# Editing a nanobody against an Ig-like domain-containing protein

The target is an Ig-like domain-containing protein from Laurasiatheria.

Target sequence: AGIRLTRPSLPALCLSRALHAQHGVLPRPSIWAEPGPVIPWGQPVNIVCQGPAESATFRLEKKGTSSYKDEENPGQETQARFTIAKVDEDTAGLYHCRYHTYASWSEPSEDLKLEVTGEDR

Starting nanobody sequence: QVQLVESGGGVVQPGRSLRLSCAASGSIGIVLRVGWYRQAPGKQRELVASILILNDRTNYADSVKGRFTISRDNSKNTMYLQMNSLKPEDTAVYYCYARVLVQRGGGYLSIETYWGQGTQVTVSS

All structures and binding effects described here are computed predictions, not experimental measurements.

## Trial 1: Y108V

The binder's Tyr108 (numbered sequentially along the chain) sits in CDR3, against target Thr83. Predicted binding for Y108V is stronger than for the starting design, and it becomes the current lead.

Valine keeps Thr83 and adds target Ala85, although hydrogen bonds from binder Gln103 to target Glu71 and from binder Gly107 to Thr83 disappear. The broader packing may outweigh those losses.

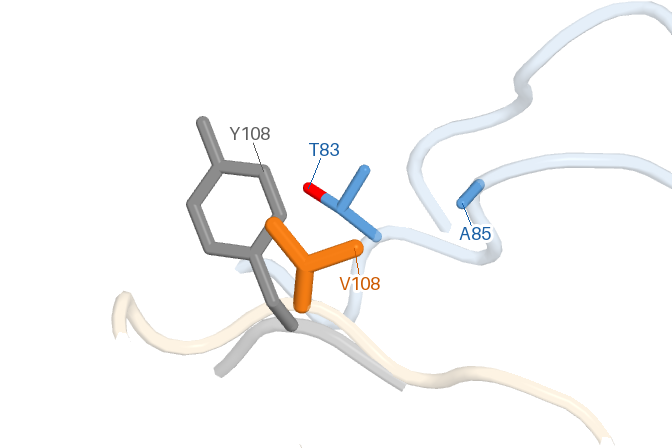
Y108V, with the old side chain gray, the new one orange, and target Thr83 and Ala85 blue. In every panel, a dashed line is a polar contact in that particular model; the text follows the consensus of the predictions, so the two can differ.

## Trial 2: L109R

Next door, binder Leu109 lies against target Lys69, Thr83 and Ile84, and pairs its backbone with Thr83 and Ala85. In modelled binding, L109R is severely impaired, and the edit is dropped.

No reliable pose emerges, so we can only infer that a long, charged side chain fits leucine's site poorly, perhaps because Lys69 is also positive.

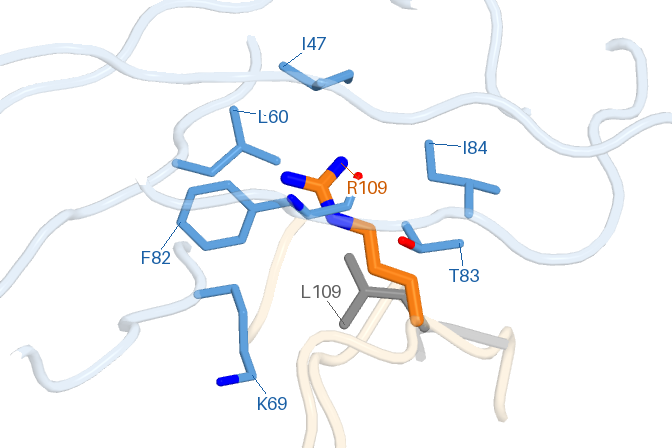
L109R overlaid on the earlier pose, near target Lys69, Phe82, Thr83 and Ile84.

## Trial 3: S110Y

Binder Ser110 only grazes target Ala85. S110Y is expected to strengthen the complex, and it joins the current lead.

Tyrosine rests properly on Ala85, and a hydrogen bond appears elsewhere, between binder Asn77 and target Ser66. The ring probably helps by covering nonpolar surface that serine hardly reaches.

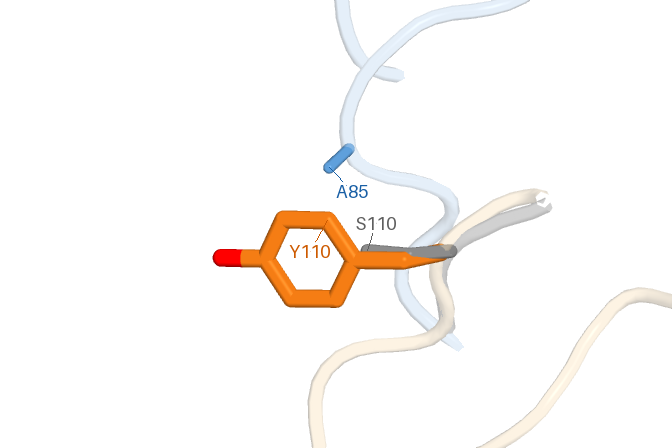
S110Y beside target Ala85.

## Trial 4: L101K

Leu101, in the binder's CDR3, makes a hydrophobic contact with target Ile84. Introducing L101K is predicted to lower binding sharply, so leucine stays.

The variant cannot be placed on the target with confidence. A likely cost is bringing lysine's charge into nonpolar surroundings.

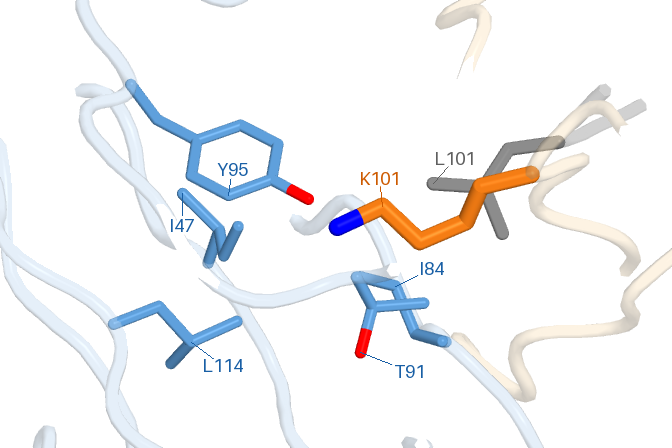
L101K overlaid on the earlier pose, near target Ile47, Ile84, Tyr95 and Leu114.

## Trial 5: L101M

The same binder leucine, resting on target Ile84, now becomes methionine. Computed binding for L101M is far weaker than for the current lead, and the edit is discarded.

Methionine touches target Thr91 and Tyr95 as well as Ile84, while binder Leu54 loses target Ala92 and binder Asn77 loses its bond to target Ser66. These changes hardly explain so large a drop, though with lysine they suggest that leucine's branched shape matters.

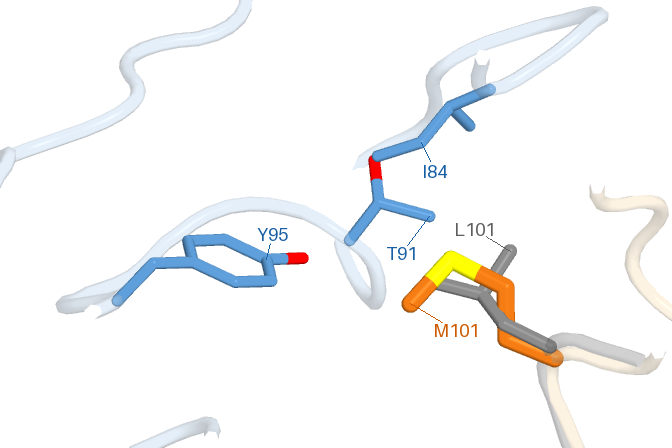
L101M among target Ile84, Thr91 and Tyr95.

## Trial 6: L32T

In CDR1, binder Leu32 nestles against target Lys62, Asp90 and Thr91. Binding-wise, L32T is predicted to be impaired, and it is not kept.

Threonine touches and hydrogen-bonds to Asp90 but gives up the other neighbours. Binder Arg33 and Leu52 newly engage target Glu89, and binder Leu101 reaches Thr91, yet these gains apparently cannot replace leucine's packing.

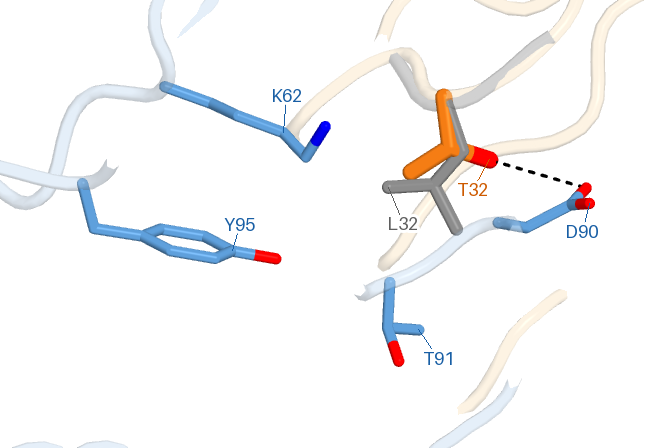
L32T with target Lys62, Asp90, Thr91 and Tyr95.

## Trial 7: V108I

Binder Val108 contacts target Thr83 and Ala85. V108I is expected to leave the complex about as stable as before, so the current lead retains valine.

Isoleucine meets the same residues, and its extra carbon seems to find nothing useful to cover.

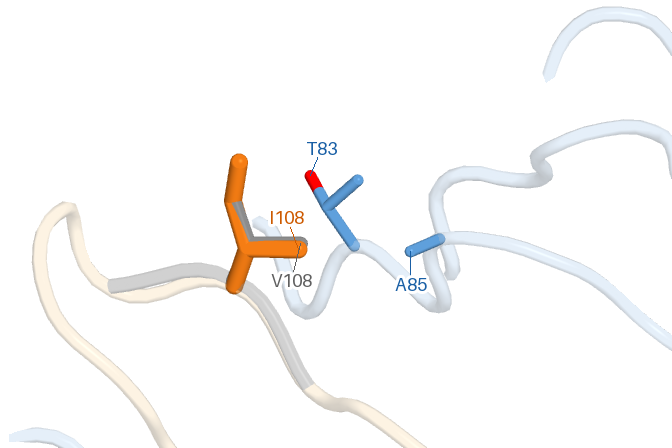
V108I beside target Thr83 and Ala85.

## Trial 8: G106D and V108R

Binder Gly106 has no persistent target contact, while Val108 lies on target Thr83 and Ala85. Introducing G106D and V108R together is predicted to raise binding, and both enter the current lead.

Asp106 finds no steady partner either, and Arg108 keeps valine's contacts, presumably through its aliphatic stem. The contacts do not explain the gain, and neither edit can be credited alone.

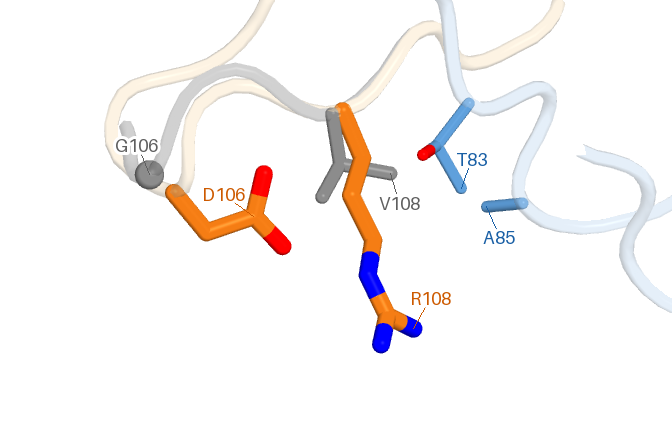
G106D and V108R, with target Thr83 and Ala85.

## Trial 9: L109N

Binder Leu109 still combines packing against target Lys69, Thr83 and Ile84 with backbone bonds to Thr83 and Ala85. Modelled binding for L109N is weaker than for the current lead, so leucine remains.

Asparagine preserves the backbone pairing and adds a hydrogen bond to the Thr83 backbone, but the packing goes. Taken with L109R, this points to a need for nonpolar bulk here.

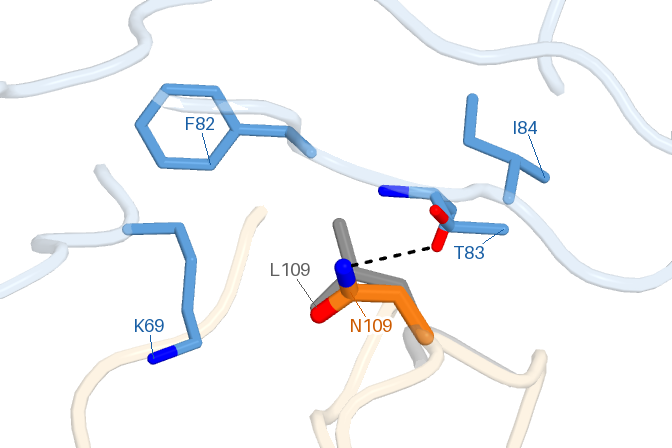
L109N with target Lys69, Phe82, Thr83 and Ile84.

## Trial 10: V31H and L32W

Binder Val31 touches target Ser67 and hydrogen-bonds to it through its own backbone, while binder Leu32 meets target Lys62, Asp90 and Thr91. With V31H and L32W, predicted binding is badly impaired, and neither is carried forward.

There is no trustworthy pose to inspect. Tryptophan may overfill the leucine site, but the histidine could also be responsible.

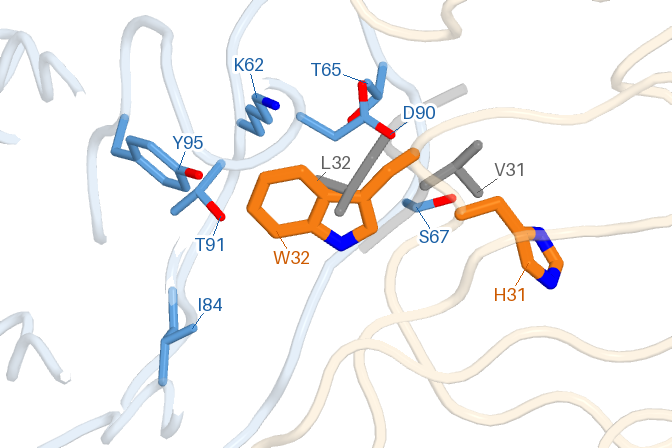
V31H and L32W near target Lys62, Ser67, Asp90 and Thr91.

## Trial 11: L32F

Here binder Leu32, the neighbour of target Lys62, Asp90 and Thr91, changes alone. L32F is expected to weaken the complex greatly, and the current lead stands.

Phenylalanine keeps those neighbours, but other contacts shift. Binder Leu52 loses target Asp90, binder Leu54 trades target Ala92 for Lys63, and binder Leu109 gains target Phe82. The ring may force a poorer overall fit, which suggests a site too tight for aromatics yet underfilled by threonine.

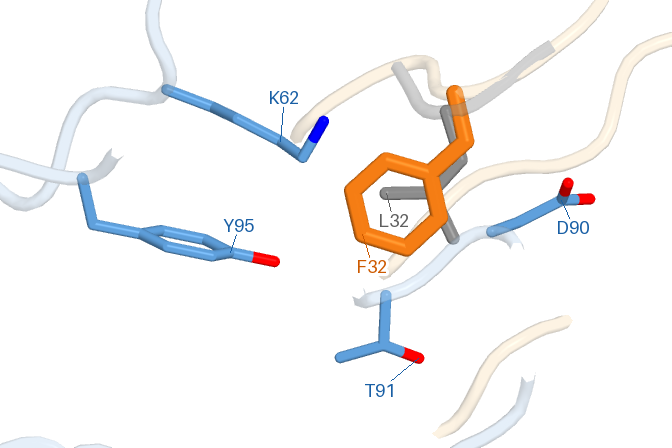
L32F among target Lys62, Asp90, Thr91 and Tyr95.

## Trial 12: R33Y

Arg33, in the binder's CDR1, leans on target Asp90 and forms a salt bridge with it. Introducing R33Y lowers computed binding steeply, so arginine is retained.

The variant has no well-defined pose. Tyrosine cannot supply a positive charge to this acidic stretch, which is the likeliest cause.

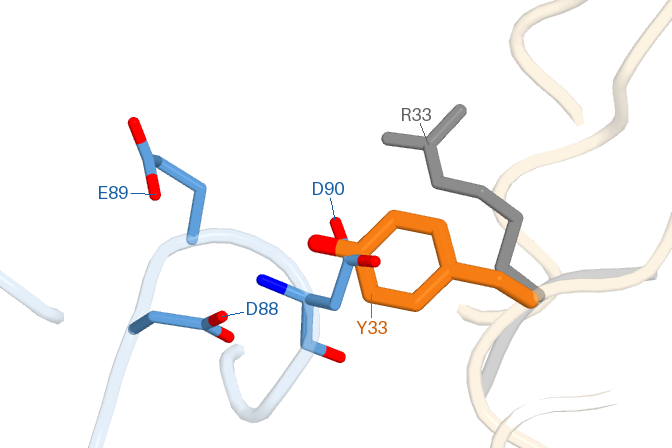
R33Y overlaid on the earlier pose, facing target Asp88, Glu89 and Asp90.

## Trial 13: G29K

Binder Gly29, also in CDR1, just brushes target Ser67 and Tyr68. Predicted binding for G29K falls far below that of the current lead, and glycine stays.

Lys29 makes a backbone hydrogen bond to Ser67, so the contacts do not account for the loss. The loop may need glycine's conformational freedom, or the charge may be unwelcome near the target's lysines.

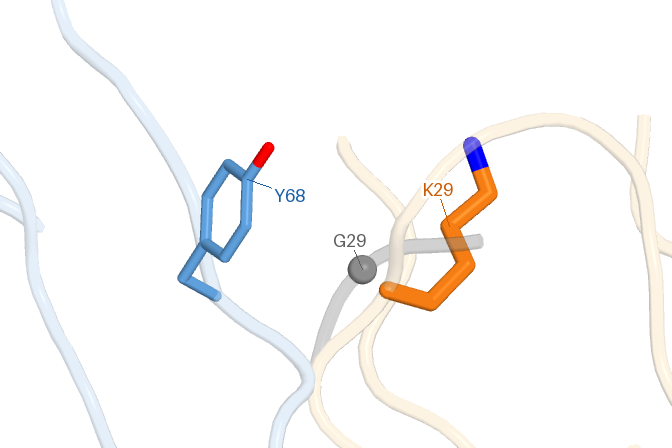
G29K beside target Tyr68.

## Trial 14: L54A

In CDR2, binder Leu54 lies over target Ala92 and Gly93. Modelled binding is improved with L54A, which becomes part of the current lead.

Alanine only skims target Lys62, Lys63, Ala92 and Gly93, so added packing is not the explanation. Perhaps leucine's particular shape keeps the loop from settling comfortably.

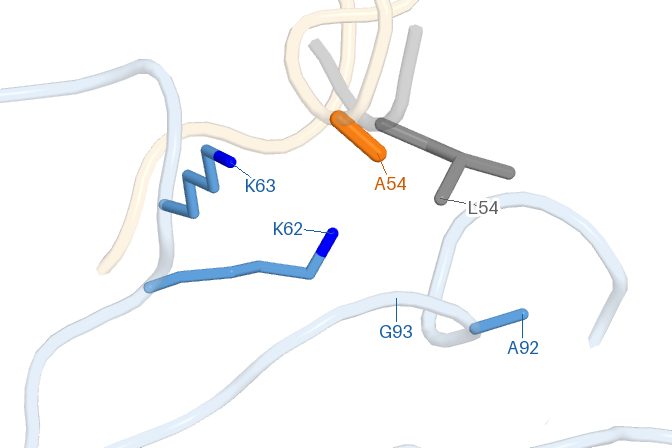
L54A with target Lys62, Lys63, Ala92 and Gly93.

## Trial 15: A54R

Binder Ala54 makes only glancing contact with target Lys62, Lys63, Ala92 and Gly93. A54R is expected to leave the strength of the complex about unchanged, so alanine is kept.

Arginine restores packing against Ala92 and Gly93 and forms a salt bridge with target Glu89. The cost of ordering and desolvating it may cancel these gains. Since arginine is tolerated, size alone is unlikely to be leucine's drawback.

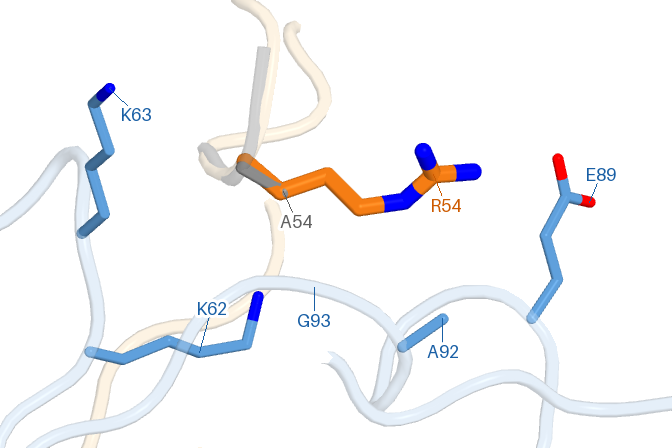
A54R near target Glu89, Ala92 and Gly93.

## The best design

The overall best is the design from trial 14: QVQLVESGGGVVQPGRSLRLSCAASGSIGIVLRVGWYRQAPGKQRELVASILIANDRTNYADSVKGRFTISRDNSKNTMYLQMNSLKPEDTAVYYCYARVLVQRGDGRLYIETYWGQGTQVTVSS

It differs from the start by L54A, G106D, Y108R (by way of valine) and S110Y. It is predicted to bind far better than the starting nanobody, and its interface is modelled with confidence.

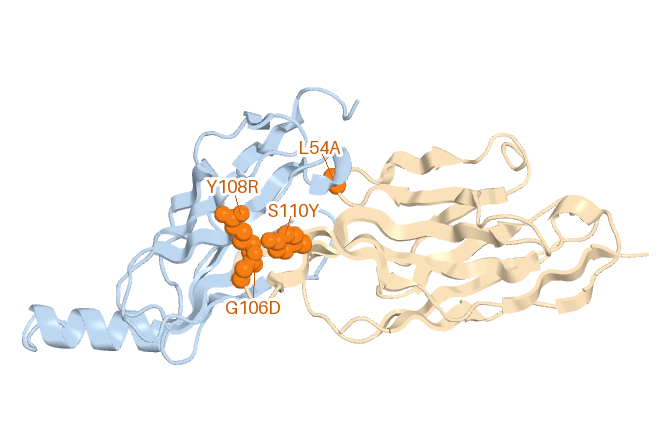
The final complex, with the target pale blue, the binder pale orange, and side chains that differ from the start as orange spheres.

## What this target wants from a binder

The predictions favor keeping leucine at the binder's packing positions: Leu32 against target Lys62, Asp90 and Thr91, Leu101 on target Ile84, and Leu109 along target Thr83 to Ala85, where the backbones also pair. They also favor positive charge facing target Asp90, supplied by binder Arg33. Binder Arg99 bridges to target Asp88 and Asp90, and binder Ile30 covers the patch around target Leu60 and Tyr68, though neither is tested by an edit.

The predicted gains lie around this core. Binder position 110 prefers tyrosine to serine, and position 108 does well with side chains that reach both target Thr83 and Ala85, with arginine tested only alongside Asp106. Position 54 does better with alanine than with leucine, and about equally well with arginine.

The predictions argue against polar or charged replacements for the core leucines, and even against phenylalanine at 32 or methionine at 101. They also disfavor tyrosine at 33 and lysine at 29. An added hydrogen bond or contact is a poor guide when it comes at the cost of a side chain that already fits.